Designing a minibinder for a YlxP-like protein

This site on a YlxP-like protein from the Terrabacteria group poses a problem of mixed chemistry. Its strands carry mostly small, nonpolar side chains, with charged groups nearby, and a binder must cover that surface while finding partners for any polar atoms it buries. All structures and binding effects described here are computed, not measured.

Target sequence: MVVGIAEIRLLLPGPRSLKEKRRILRSLVDRIRVRYHVAVAEVGDQNLWNRATVGVACVSNEAAHAHQILGHVLHFVESNGEVEVDRVEVRLA

Starting binder sequence: MSAKEKLEEAVKEFLEEAEDSMSKKQKDLAEVILEVLESFKDLSEDQLIFLYLAGADLKDAYENGDDGGDIFFKNAAEYLKEMKAKH

The 87-residue binder meets the target through its third and fourth helices. Each step modifies the best design so far and is compared with it. Substitutions are always in the binder.

Q: Binder Ile71 touches target His37, and binder Tyr79 lies against target Met1 and Val3. What follows from Ile71→Arg with Tyr79→Lys?

A: The variant is predicted to bind far worse, and no reliable pose emerges. Adding positive charges where uncharged side chains met the target may be costly, though their effects cannot be separated.

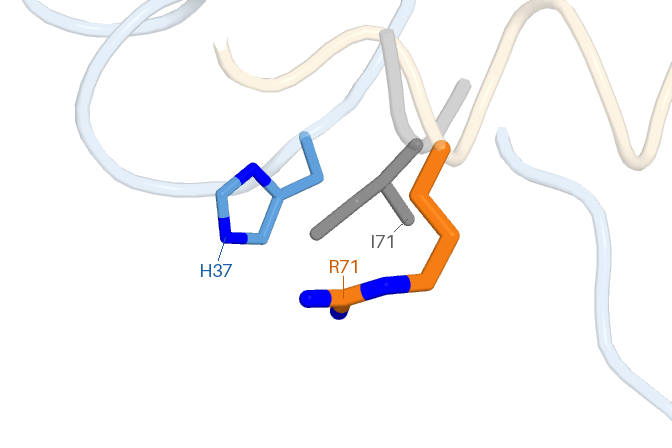
Ile71→Arg near target His37, overlaid on the earlier pose, with the old side chain gray, the new one orange and target residues blue. Each close-up shows one of several predicted models, with close polar atoms joined by dashes; the discussion ignores those that don't recur across predictions.

Q: What about Ile71→Lys with Tyr79→Leu, at those same contacts?

A: This also brings a large predicted loss and an uncertain placement. Leucine keeps position 79 nonpolar, so either its shape or the charge at 71 could be responsible.

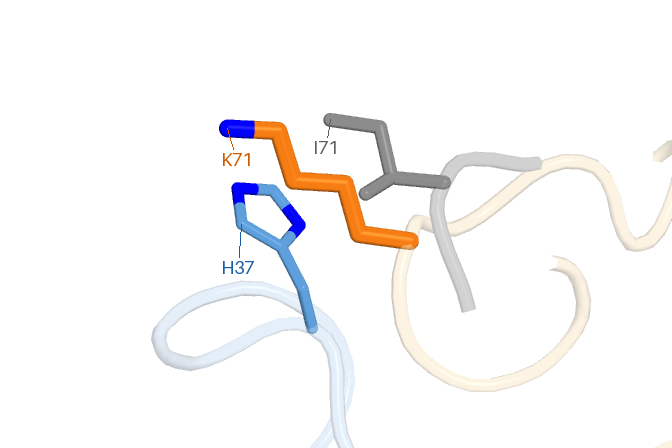
Ile71→Lys beside target His37, overlaid on the earlier pose.

Q: Binder Ile49 rests on target Ile5, while binder Glu78 only grazes target Met1. How do Ile49→Ser and Glu78→Gln fare?

A: They underperform badly in silico, giving no dependable pose. Serine is the likelier cause, since it removes nonpolar bulk from an established contact.

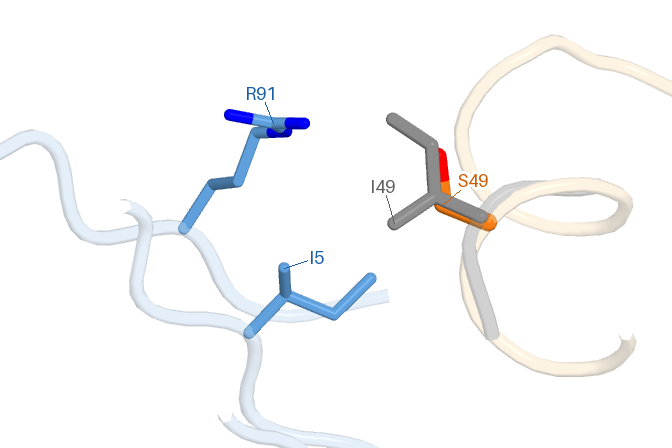
Ile49→Ser with target Ile5 and Arg91, overlaid on the earlier pose.

Q: Binder Leu53 covers target Ala41, Gly55, Val56 and Ala57, and binder Ala76 brushes target Val59. What do Leu53→His and Ala76→Leu do?

A: They are predicted to impair binding severely, leaving the binder's position unresolved. A polar ring may suit this nonpolar patch poorly, or the larger residue at 76 may crowd it.

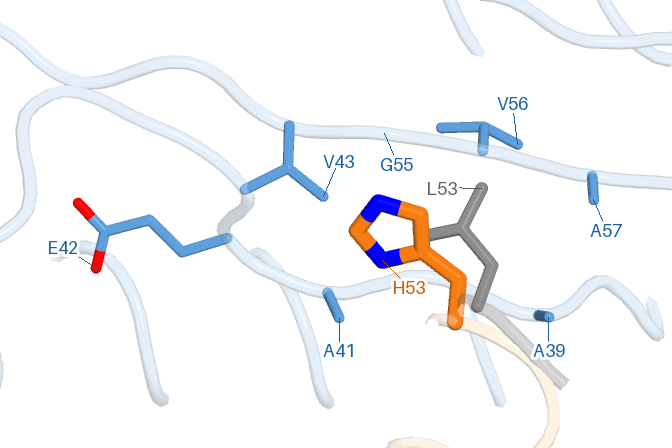
Leu53→His over target Ala41, Gly55, Val56 and Ala57, overlaid on the earlier pose.

Q: Binder Asp60 forms salt bridges with target Arg26 and Arg33 but sits near the like charge of target Asp30. What happens with Asp60→Tyr plus Ile49→Leu, at the contact with target Ile5?

A: The pair is predicted to bind far better and becomes the best design so far. Leu49 reaches target Glu7 and Val43 as well as Ile5. Tyr60 lies against Asp30 and Arg33 and hydrogen-bonds to Asp30, while binder Asn75 gains contact with target Met1. Broader packing and relief of charge repulsion plausibly outweigh the lost salt bridges, but neither substitution can claim the gain alone.

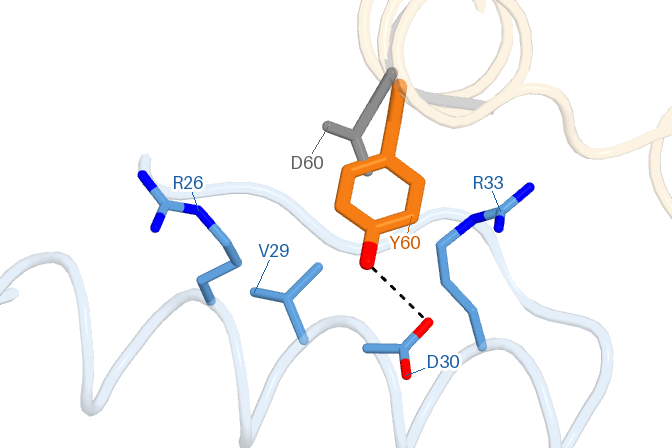
Asp60→Tyr among target Arg26, Val29, Asp30 and Arg33.

Q: With Leu49 and Tyr60 carried forward, binder Phe50 sits on target Val3, Ala57 and Val59. What results from Phe50→Tyr with Tyr79→Leu, beside target Met1 and Val3?

A: The predicted loss is large, with no convincing pose. The added hydroxyl may lack room or a partner, although Leu79 also appeared in an earlier loss.

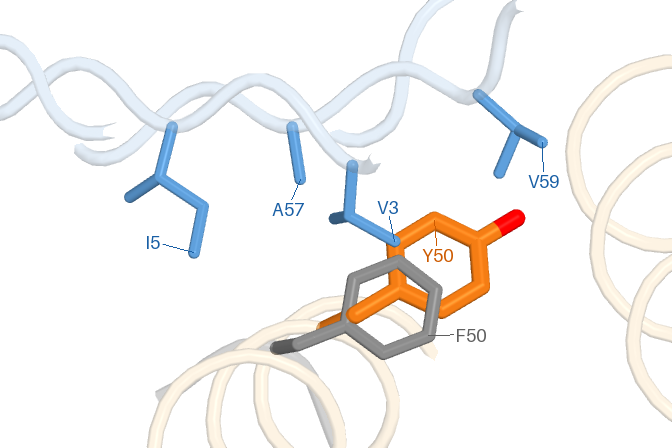
Phe50→Tyr with target Val3, Ile5, Ala57 and Val59.

Q: Suppose Phe50→Trp, on that same patch, accompanies Tyr60→Arg, at the contact with target Asp30 and Arg33?

A: The combination is predicted to be very damaging, and its placement is uncertain. Tryptophan may be too bulky, and arginine could be repelled by the target's arginines despite the nearby Asp30.

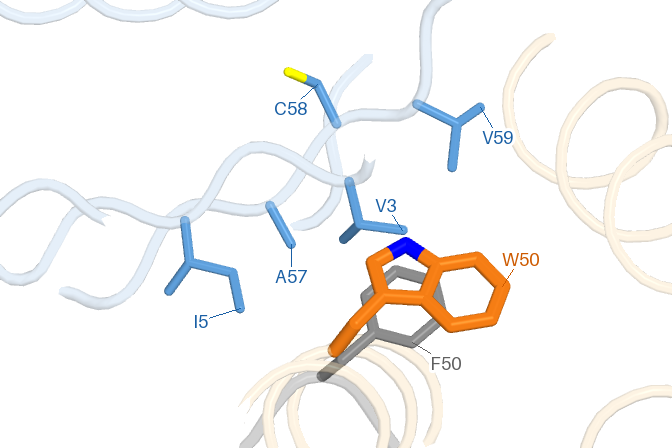
Phe50→Trp with target Val3, Ile5, Ala57 and Val59.

Q: Binder Leu49 touches target Ile5, Glu7 and Val43, and Leu53 covers the patch around target Gly55. How does Leu49→Asn with Leu53→Met compare?

A: It is predicted to bind much worse, without a trustworthy pose. Asparagine, like serine, probably offers too little nonpolar surface at 49. Methionine is nonpolar, so any harm from it more likely reflects shape or flexibility.

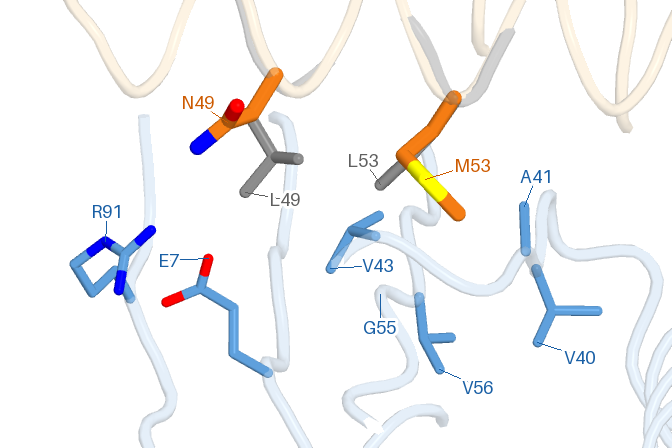
Leu49→Asn and Leu53→Met near target Glu7, Ala41, Val43 and Gly55, overlaid on the earlier pose.

Q: Binder Phe72 lies on target Val38 and Ala39, and Tyr79 on target Met1 and Val3. What is the effect of Phe72→Gln and Tyr79→Trp?

A: They underperform by a wide margin in silico. Gln72 shifts to target His37 and Cys58 and hydrogen-bonds to the Val59 backbone, while Trp79 keeps the old contacts and adds Val59. These gains may fail to repay the loss of the phenyl ring.

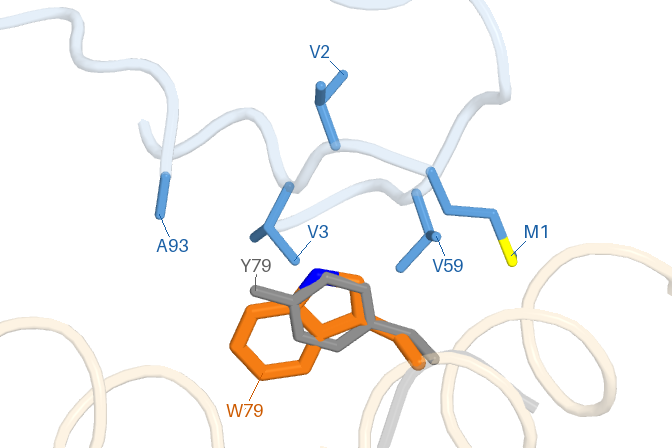
Tyr79→Trp with target Met1, Val2, Val3, Val59 and Ala93.

Q: Binder Asp46 touches target Ile5 and forms a salt bridge with target Arg91. What comes of Asp46→Tyr with Leu53→Asn, over target Ala41 and Gly55 to Ala57?

A: Binding is predicted to be greatly impaired, and no clear pose is found. Losing the charge pair and placing an amide on a nonpolar patch are both plausible causes.

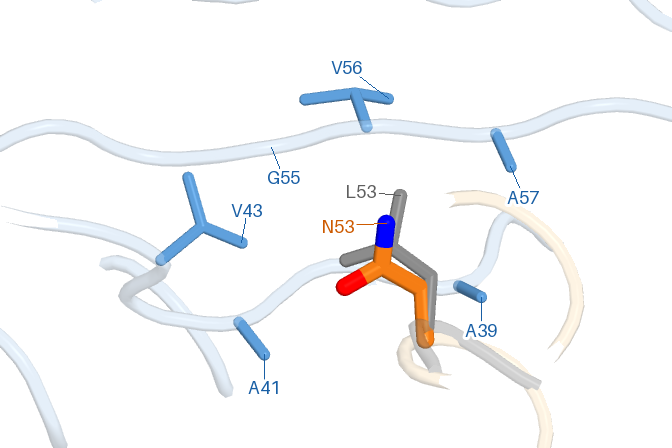
Leu53→Asn over target Ala41, Gly55, Val56 and Ala57, overlaid on the earlier pose.

Q: What if Leu49→Phe and Phe50→Tyr alter the neighboring contacts around target Ile5 and Val3?

A: A large predicted loss follows, with the arrangement left in doubt. Tyr50 recurs from an earlier loss, so this step cannot show whether position 49 accepts a ring.

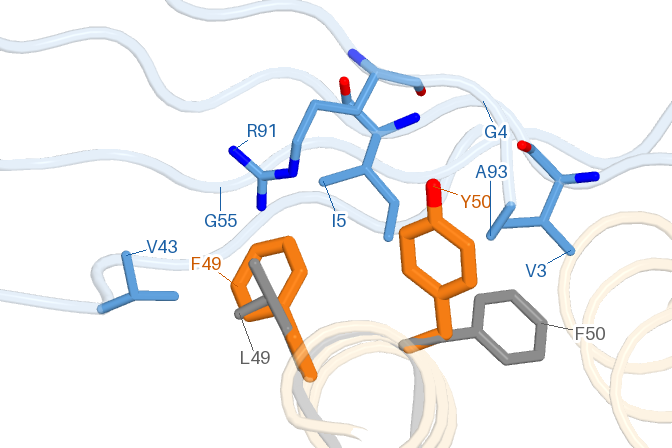
Leu49→Phe and Phe50→Tyr near target Val3, Ile5 and Val43, overlaid on the earlier pose.

Q: Binder Asp46 pairs with target Arg91, and binder Ala54 scarcely reaches target Ala39. How do Asp46→Phe and Ala54→Met perform?

A: The variant is predicted to bind worse. Phe46 spreads across target Val3, Ile5, Arg91, Leu92 and Ala93, Met54 still only grazes Ala39, and binder Phe72 adds target Cys58. However, the salt bridge and Tyr60's hydrogen bond disappear, suggesting that extra packing does not compensate for them.

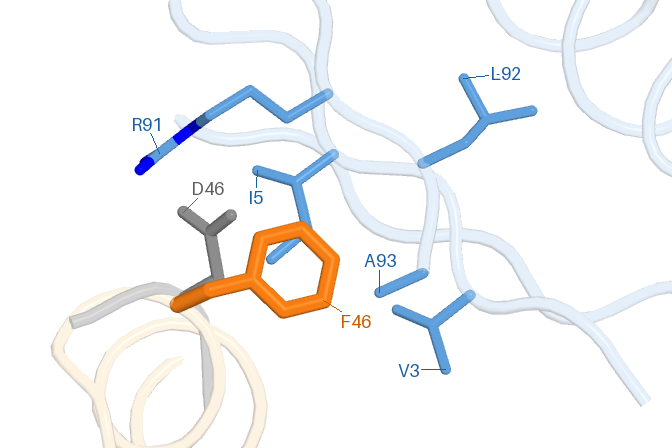
Asp46→Phe with target Val3, Ile5, Arg91, Leu92 and Ala93.

Q: Gly68, in a binder loop, has no steady target contact, while binder Asn75 touches target Met1 and Val59. What about Gly68→Ser with Asn75→Ala?

A: The pair is predicted to be tolerated, with about the same binding, and is not carried forward. Ser68 hydrogen-bonds to target Arg33, and Ala75 keeps Val59 but loses Met1. The effects may cancel, or both may be small.

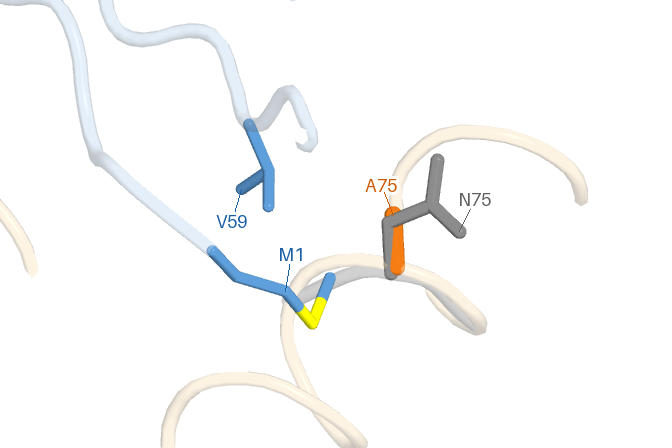
Asn75→Ala with target Met1 and Val59.

Q: Binder Asp70 makes no lasting target contact. What happens when Asp70→Trp joins Phe50→Trp, over target Val3, Ala57 and Val59?

A: The design is predicted to bind far worse and has no reliable pose. Trp50 has now accompanied large losses with different partners, which suggests limited space, though Trp70 could also disturb the binder.

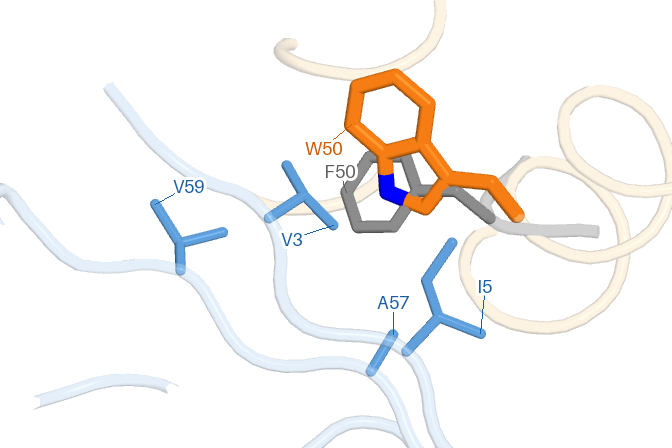
Phe50→Trp beside target Val3, Ile5, Ala57 and Val59.

Q: What do Phe72→Gln, at target Val38 and Ala39, and Asn75→Ala, at target Met1 and Val59, do together?

A: They are predicted to be strongly damaging. Gln72 touches only target His37, and Ala75 only Val59. Binder Leu53 gains target Val40, but Leu49 loses Ile5 and Tyr60 loses its hydrogen bond. Since Ala75 was tolerated alongside Ser68, removing Phe72 is the likelier cause.

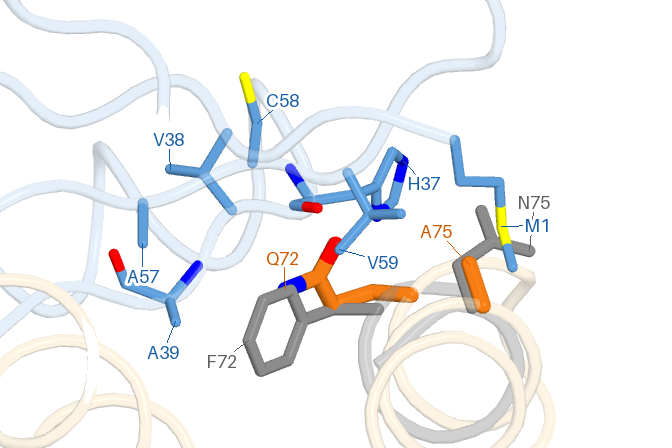
Phe72→Gln and Asn75→Ala with target Met1, His37, Val38, Ala39 and Val59.

Q: Binder Asp57 touches target Ala39 and forms a salt bridge with target Arg33, while Gly69, in the binder loop, has no steady contact. What follows from Asp57→Thr with Gly69→Met?

A: This design outperforms the best design so far in silico, and both substitutions are kept. Thr57 gives up the salt bridge, retains Ala39 and hydrogen-bonds to the backbone of target Val40. Met69 lies along target Arg33, His37 and Val38, and binder Tyr79 gains a hydrogen bond to the target Ala93 backbone. The new bonds and added coverage probably contribute, in unknown proportions.

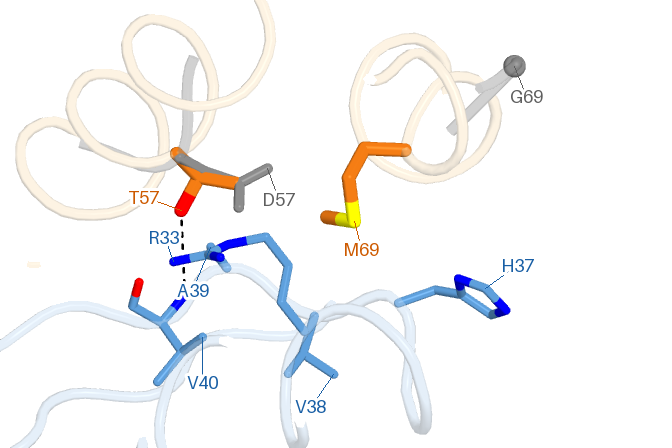
Asp57→Thr and Gly69→Met with target Arg33, His37, Val38, Ala39 and Val40.

The best design overall carries Ile49→Leu, Asp57→Thr, Asp60→Tyr and Gly69→Met. It is predicted to bind far better than the starting design, with a confidently modelled interface.

Final binder sequence: MSAKEKLEEAVKEFLEEAEDSMSKKQKDLAEVILEVLESFKDLSEDQLLFLYLAGATLKYAYENGDDGMDIFFKNAAEYLKEMKAKH

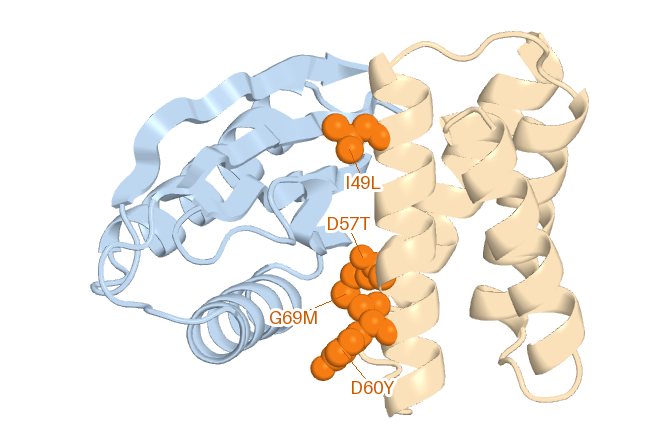
The final complex, with the target pale blue, the binder pale orange and side chains that differ from the start as orange spheres.

For this target, the predictions favor closely fitting nonpolar side chains across the strands: binder Leu49 at target Ile5 and Val43, Phe50 at Val3, Ala57 and Val59, Leu53 over Ala41 and Gly55 to Ala57, and Phe72 at Ala39 and Val59. Around them, they favor binder Asp46 paired with target Arg91, a small hydrogen-bonding Thr57 by the Val40 backbone, and Tyr79 against Met1 to Val3. Near target Arg33, they favor uncharged Tyr60 and Met69. Tyr60 no longer hydrogen-bonds to Asp30 in the final model, so that bond appears dispensable.

The predictions argue against polar replacements at binder positions 49, 53 and 72, larger rings at 50, positive charge at 71, and trading the salt bridge at 46 for an aromatic ring. Every step changes two residues, so each of these preferences remains an inference.